Student: The target is the Type II toxin-antitoxin system HicA family toxin, from Bacteria.
Its sequence: MTSVEKLFDRFLNCPSGLRYVEIERVLIYVGFQKILAKGSHVKFKHCNLKSDLIIPVHGNDCKSFYKIYVAKIVKKLMYEKSKK
The binder is an antibody Fv, starting from this HC and LC, each numbered straight through: VH: DVQLQESGPSLVKPSQTLSLTCSVTGDSKKLFLWSWIRKFPGNRLEYMGFVNFFDKSIYNPSLKSRISITRDTSKNQYYLDLNSVTTEDTATYYCANPVIGYWGQGTLVTVSA VL: DIVLTQSPATLSVTPGNSVSLSCRASQSVSENLHWYQQKSHESPRLLIKYASESASGIPSRFSGSGSGTDFTLSINSVETEDFGMYFCQQAVSTPWTFGGGTKLEIK
Every structure and every binding outcome here is computed, not measured, and may be mistaken.

Student: Start with HC F54V. F54 sits in CDR-H2 and lies against the target's H46, N48, L77 and K81. Does this change disrupt the binder's association with the target?

Tutor: Yes, association is predicted to be disrupted, so the parent sequence stays as it is. V54 reaches only the target's N48. HC K30 gains a salt bridge with E5 and HC F53 meets L77, but neither makes up for the loss in the prediction. The likely reason is size: valine is much smaller than phenylalanine and covers less of the target.

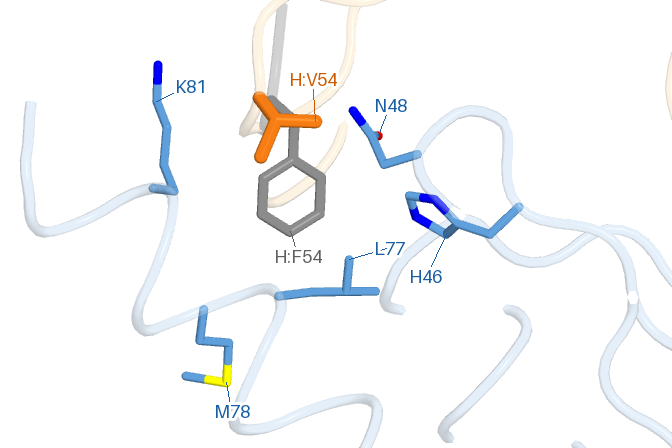
Close-up of HC F54V, with the old side chain gray, the new one orange, and the target's H46, N48, L77, M78 and K81 blue. These views use one predicted model apiece and draw its polar contacts as dashes; some don't hold up in repeat predictions, and the text doesn't count them.

Student: Next, two changes together: HC F53Y and HC V99T. F53, in CDR-H2, touches the target's K81; V99, in CDR-H3, touches I28 and Y29. Does this design retain, exceed or fall short of the parent sequence's binding?

Tutor: It is predicted to fall short, and neither change is kept. Y53 still rests against K81, while T99 loses its hold on the target. Threonine is more polar than valine, which may suit the apolar I28 poorly, but the pair was never split, so the blame can't be assigned.

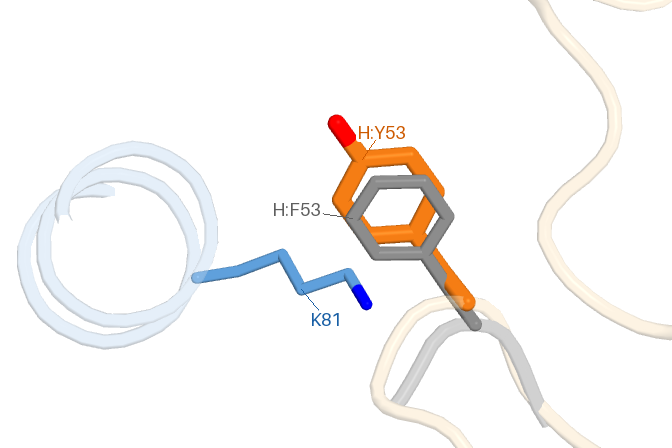
Close-up of HC F53Y beside the target's K81.

Student: If we make HC N52Y, do we lose affinity? N52 is in CDR-H2 and hydrogen-bonds to the target's N48.

Tutor: Yes, predicted affinity falls, and by a lot; N52 stays. Y52 does find partners: it hydrogen-bonds to the backbone of the target's G31 and touches G31, H46 and C47. But the bond to N48 is gone, HC L33 loses G31, and HC F54 loses L77. Tyrosine is far bulkier than asparagine, so it probably disturbs its neighbours.

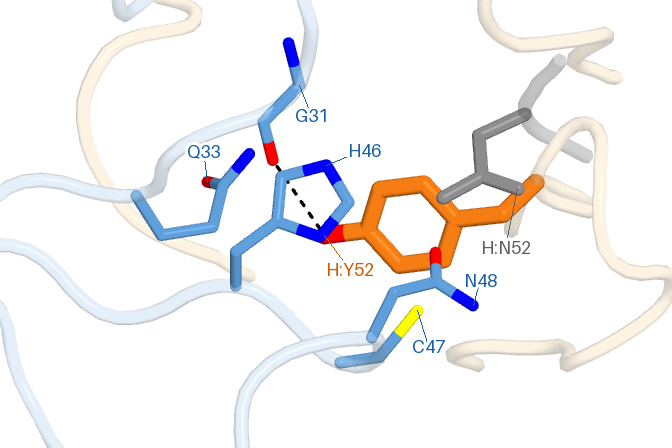
Close-up of HC N52Y with the target's G31, Q33, H46, C47 and N48.

Student: Back to position 54, with F54 still touching the target's H46, N48, L77 and K81. True or false: compared with the parent sequence, HC F54W changes binding very little.

Tutor: False; binding is predicted to improve, and W54 joins the parent sequence. It keeps all four of those contacts, adds M78, and hydrogen-bonds to the backbone of L77. Tryptophan is a larger aromatic with a polar NH group, so it can plausibly cover more of the target and still make a hydrogen bond.

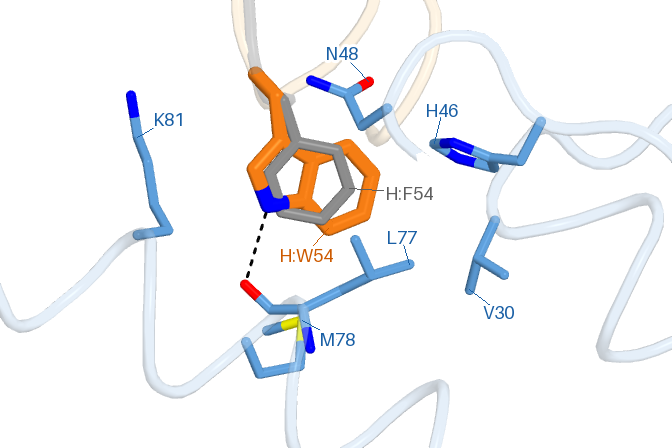
Close-up of HC F54W with the target's V30, H46, N48, L77, M78 and K81.

Student: Now HC K30R with LC W96Y. K30, in CDR-H1, touches the target's E5 and makes a backbone hydrogen bond to Y29. W96, in CDR-L3, has no lasting contact with the target. Does the pair disrupt association?

Tutor: No, association is predicted to be promoted, and both changes carry forward. R30 keeps E5 and the backbone bond to Y29, reaches M1, and forms a salt bridge with D9. Y96 hydrogen-bonds to Q33, and LC N32 now touches I28. Arginine's positive charge suits the acidic E5 and D9, which may help, though the two changes can't be credited separately.

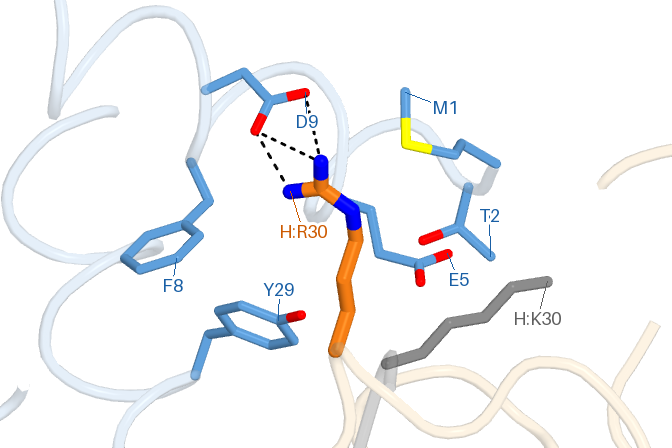
Close-up of HC K30R with the target's M1, T2, E5, F8, D9 and Y29.

Student: Consider HC I58L and LC T94A. I58, in CDR-H2, touches the target's C47. T94, in CDR-L3, touches Q33 and also makes a backbone hydrogen bond to it. Does this design retain, exceed or fall short of the parent sequence's binding?

Tutor: It is predicted to retain it, roughly, so the parent sequence is unchanged. L58 touches Q33 as well as C47. A94 keeps the backbone bond to Q33 but loses the side-chain contact. Isoleucine and leucine are alike in size and apolar character, so a small effect there is unsurprising.

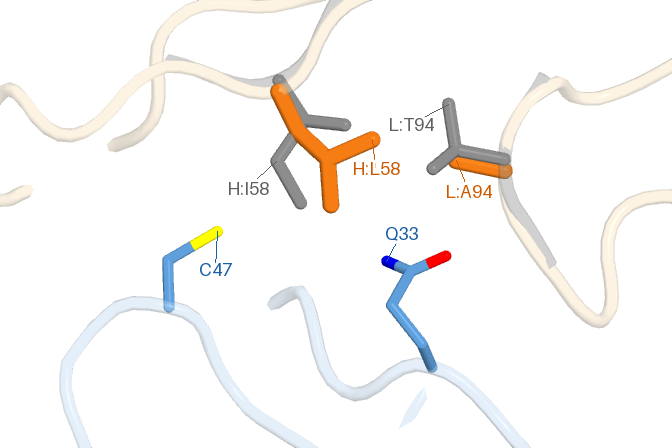
Close-up of HC I58L and LC T94A with the target's Q33 and C47.

Student: If we make LC Y50M and LC V92Q, do we lose affinity? Y50, in CDR-L2, lies against the target's R25. V92, in CDR-L3, touches K34 and pairs with it backbone to backbone.

Tutor: Yes, predicted affinity falls sharply, and both changes are dropped. M50 leaves R25 for I28. Q92 only grazes Q33, K34 and I35, and the backbone pairing is gone. Contacts elsewhere also go: HC L33 with G31, HC I58 with C47, and LC S30 with E24. Losing the pairing with K34 may be a large part of it, but the two changes aren't separated.

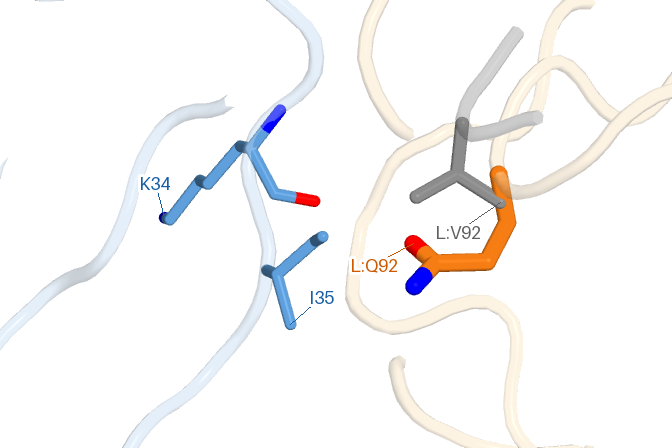
Close-up of LC V92Q with the target's K34 and I35, the old binder laid onto the new pose.

Student: Next, HC F53I with LC K49N. F53 now touches the target's M78 and K81; K49, a framework residue, hydrogen-bonds to S3. True or false: this changes binding very little.

Tutor: True, as predicted; the parent sequence stands. I53 has only a light touch on K81, and N49 loses S3. HC R30 also lets go of M1, while LC Y50 picks up V4. The contacts suggest a loss that the outcome doesn't show, and they don't explain why.

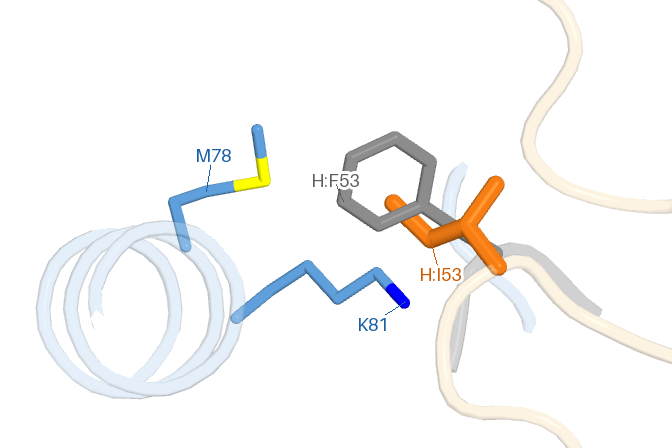
Close-up of HC F53I with the target's M78 and K81.

Student: Take HC V99I alone. V99 touches the target's Y29. Does the change disrupt association?

Tutor: No, association is predicted to be essentially unaffected, and V99 remains. I99 makes slight contact with I28 instead of Y29. Nearby, HC I100 reaches V4 and HC Y102 hydrogen-bonds to E5. Both side chains are apolar and differ little in size, which probably accounts for the small effect.

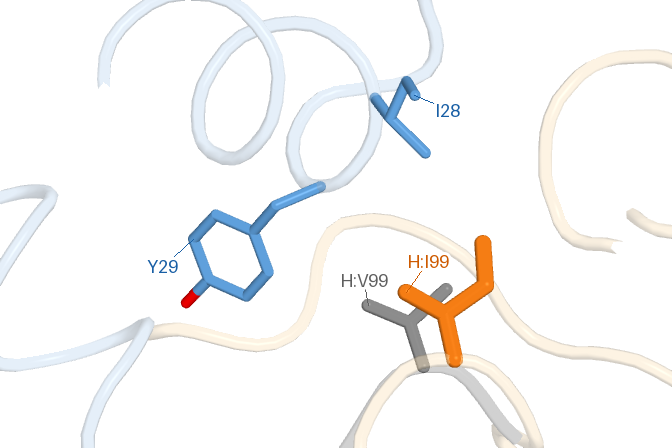
Close-up of HC V99I with the target's I28 and Y29.

Student: Then HC F32Y and HC I100T. F32, in CDR-H1, touches the target's F8, Y29, V30 and M78. I100, in CDR-H3, touches T2 and Y29. Does this design retain, exceed or fall short of the parent sequence's binding?

Tutor: It is predicted to fall short, so neither is adopted. Y32 keeps all four of its contacts, while T100 keeps Y29 and loses T2. LC Q27 gains L36. Threonine is smaller and more polar than isoleucine, so position 100 is the likelier weak point, but the pair doesn't prove it.

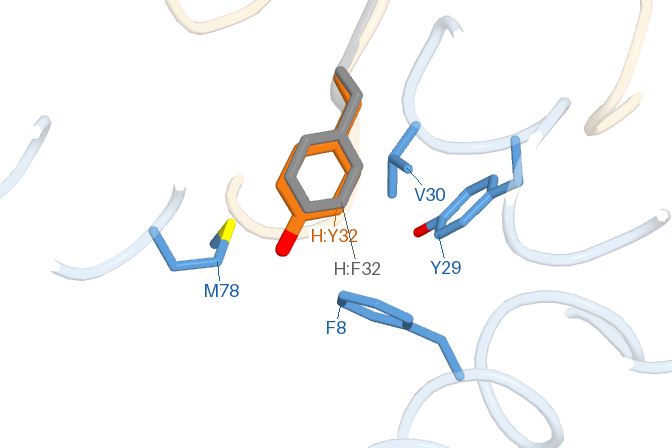
Close-up of HC F32Y with the target's F8, Y29, V30 and M78.

Student: If we make HC L33E and LC Y50P, do we lose affinity? L33, in CDR-H1, touches the target's G31, and Y50 touches R25.

Tutor: Yes, the predicted loss is large, and the parent sequence keeps L33 and Y50. E33 makes only marginal contact with I28 and G31. P50 still touches R25 and adds a backbone hydrogen bond to it, yet LC E31 loses its salt bridge with R25. Putting a charged glutamate where an apolar leucine sat may be costly, but the shares can't be told apart.

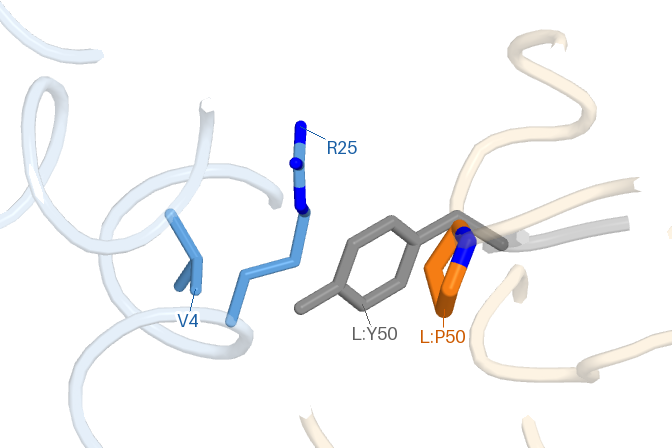
Close-up of LC Y50P with the target's V4 and R25.

Student: HC I58L returns, now with HC I100L. I58 touches the target's C47; I100 touches T2 and Y29. True or false: binding changes very little.

Tutor: False; binding is predicted to improve, and both leucines enter the parent sequence. L58 touches Q33 and C47, while L100 keeps Y29 but gives up T2. LC Q27 gains L36 and LC V92 gains I28, while LC K49 loses S3. These mixed contacts don't clearly explain the gain. I58L showed no clear benefit when paired with T94A, but that doesn't settle the credit here.

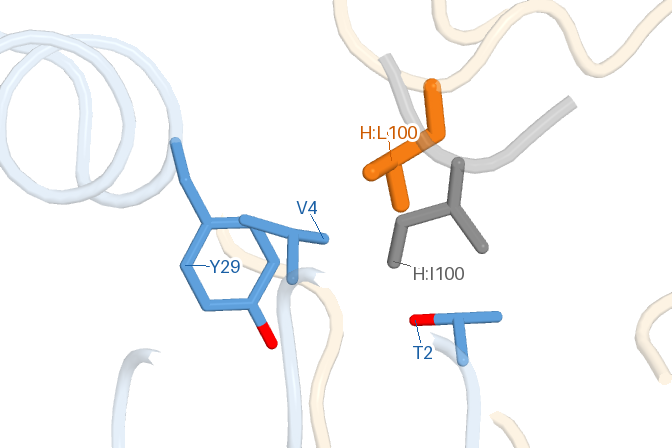
Close-up of HC I100L with the target's T2, V4 and Y29.

Student: What about HC R30S and HC L100S? R30 touches the target's M1 and E5, hydrogen-bonds to E5's backbone, forms a salt bridge with D9, and makes a backbone bond to Y29. L100 touches Y29. Is association disrupted?

Tutor: Yes, it is predicted to be disrupted, and both changes are rejected. S30 keeps E5 and the backbone bond to Y29 but loses M1 and D9. S100 hardly meets Y29, and HC V99 and LC V92 both lose I28. Serine has neither arginine's charge nor leucine's apolar bulk, so either change could contribute.

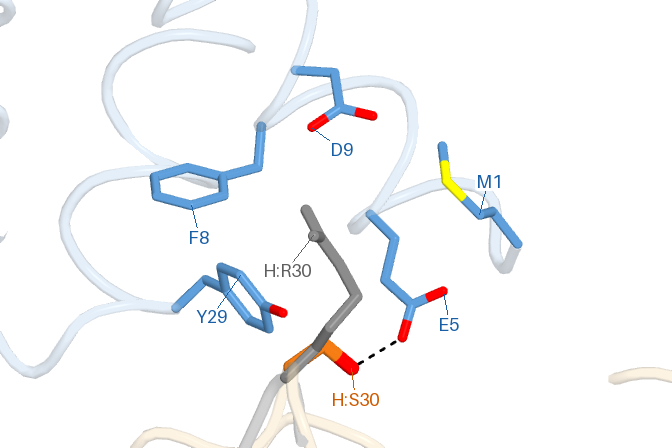
Close-up of HC R30S with the target's M1, E5, F8, D9 and Y29.

Student: Now HC N52I and HC L58F. N52 hydrogen-bonds to the target's N48; L58 touches Q33 and C47. Does this design retain, exceed or fall short of the parent sequence's binding?

Tutor: It is predicted to fall far short, so N52 and L58 stay. I52 only skims G31, H46 and C47, and F58 keeps Q33 but loses C47. HC L33 loses G31, HC F50 loses C47, and HC F53 loses a backbone bond to K81. Isoleucine's side chain can't hydrogen-bond to N48, a likely part of the cost, though F58 may share it.

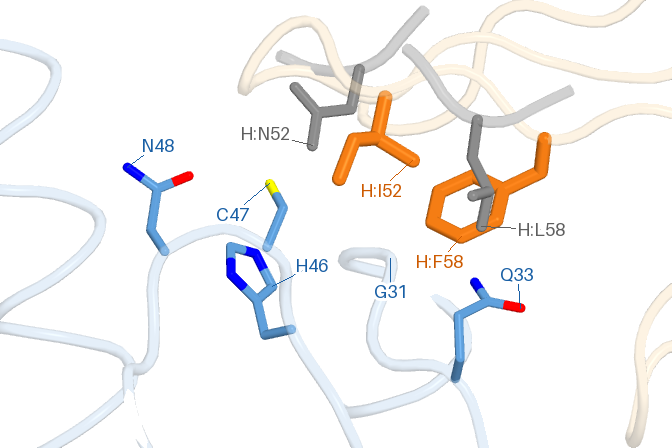
Close-up of HC N52I and HC L58F with the target's G31, Q33, H46, C47 and N48.

Student: If we make HC S57N and HC L58D, do we lose affinity? S57, in CDR-H2, just reaches the target's C47, and L58 touches Q33 and C47.

Tutor: No, affinity is predicted to hold about level, and the parent sequence is unchanged. N57 is as marginal as S57, and D58 has only faint contact with Q33 and C47. HC L33, LC V92 and LC Y96 each lose a contact too. Nothing in the contacts explains why this costs so little.

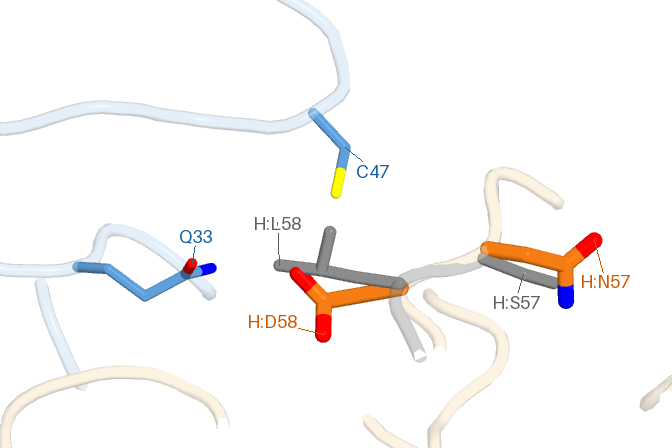
Close-up of HC L58D and HC S57N with the target's Q33 and C47.

Student: HC K56T and LC S28R come next. K56, in CDR-H2, touches the target's C47 and N48; S28, in CDR-L1, has no lasting contact. True or false: binding changes very little.

Tutor: True, by prediction, and neither change is taken up. T56 touches C47 and hydrogen-bonds to N48, so the smaller polar residue may replace lysine's contacts well enough. R28 comes only marginally near L36. LC S30 gains K34, while LC Q27 loses L36 and LC V92 loses I28.

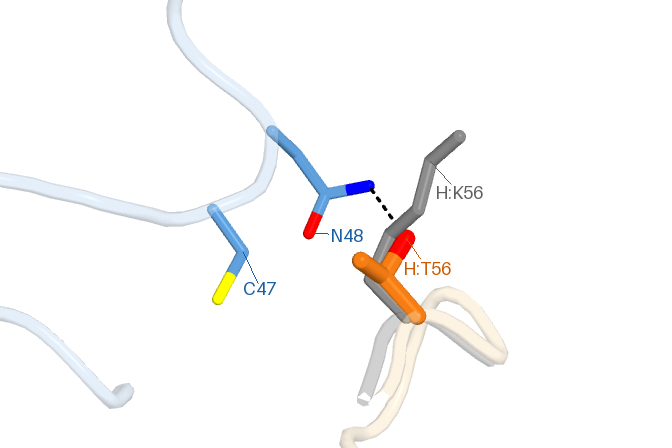
Close-up of HC K56T with the target's C47 and N48.

Student: Finally HC N52S, on its own. N52 still hydrogen-bonds to the target's N48. Is association disrupted?

Tutor: Yes, association is predicted to be disrupted, so N52 stays. S52 has only slight contact with N48. HC W54 gains V30, but HC F50 loses C47, HC F53 loses its backbone bond to K81, and HC V99 loses I28. Serine is polar but shorter than asparagine, so it probably can't hold N48 as well.

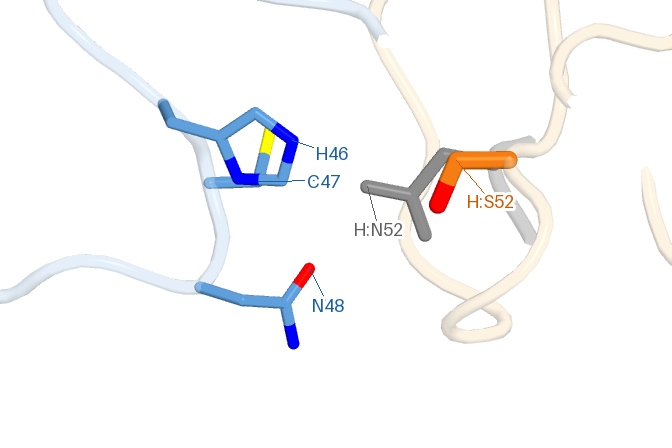
Close-up of HC N52S with the target's H46, C47 and N48.

Student: Which design ends up as the overall best?

Tutor: The parent sequence with HC K30R, F54W, I58L and I100L plus LC W96Y. It is predicted to bind far better than the start, though whether it really binds is unknown.
The final HC and LC: VH: DVQLQESGPSLVKPSQTLSLTCSVTGDSKRLFLWSWIRKFPGNRLEYMGFVNFWDKSLYNPSLKSRISITRDTSKNQYYLDLNSVTTEDTATYYCANPVLGYWGQGTLVTVSA VL: DIVLTQSPATLSVTPGNSVSLSCRASQSVSENLHWYQQKSHESPRLLIKYASESASGIPSRFSGSGSGTDFTLSINSVETEDFGMYFCQQAVSTPYTFGGGTKLEIK

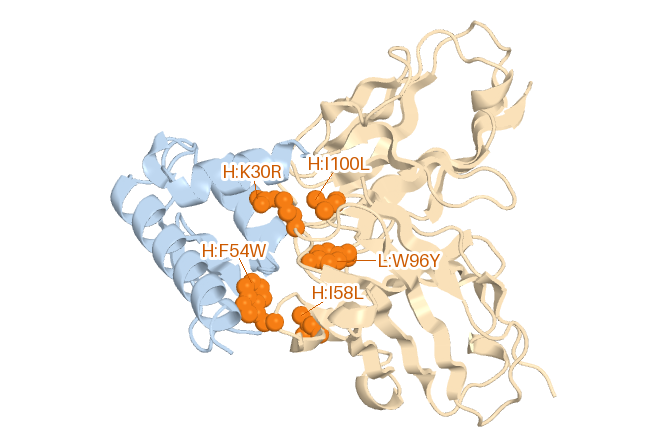
The whole final complex, target pale blue and binder pale orange, with side chains that differ from the start as orange spheres.

Student: So what does this target want from a binder?

Tutor: The predictions favor a large aromatic at HC 54, against the target's H46, N48, L77, M78 and K81: tryptophan over phenylalanine, and phenylalanine over valine. They favor asparagine at HC 52, bonded to N48; tyrosine and serine both do worse alone, and isoleucine does worse alongside L58F.

At HC 30, a long, positively charged side chain suits E5 and D9. At HC 100, near Y29, apolar leucine looks better than small polar residues. Both lessons rest on paired changes, so they are less certain. HC 99 accepts valine or isoleucine, while threonine is doubtful.

On the LC side, keeping Y50 near R25 and V92 paired with K34 looks wise, as does keeping L33 on the HC, but those losses also came from pairs. E31 and E53 form salt bridges with R25 and were never changed themselves. HC 53, 56 and 58 seem more forgiving, though F53Y and L58F each appear in a weaker pair. What to avoid, as predicted, is shrinking HC 54, replacing N52, or trading apolar contacts for polar or charged ones without checking each change alone.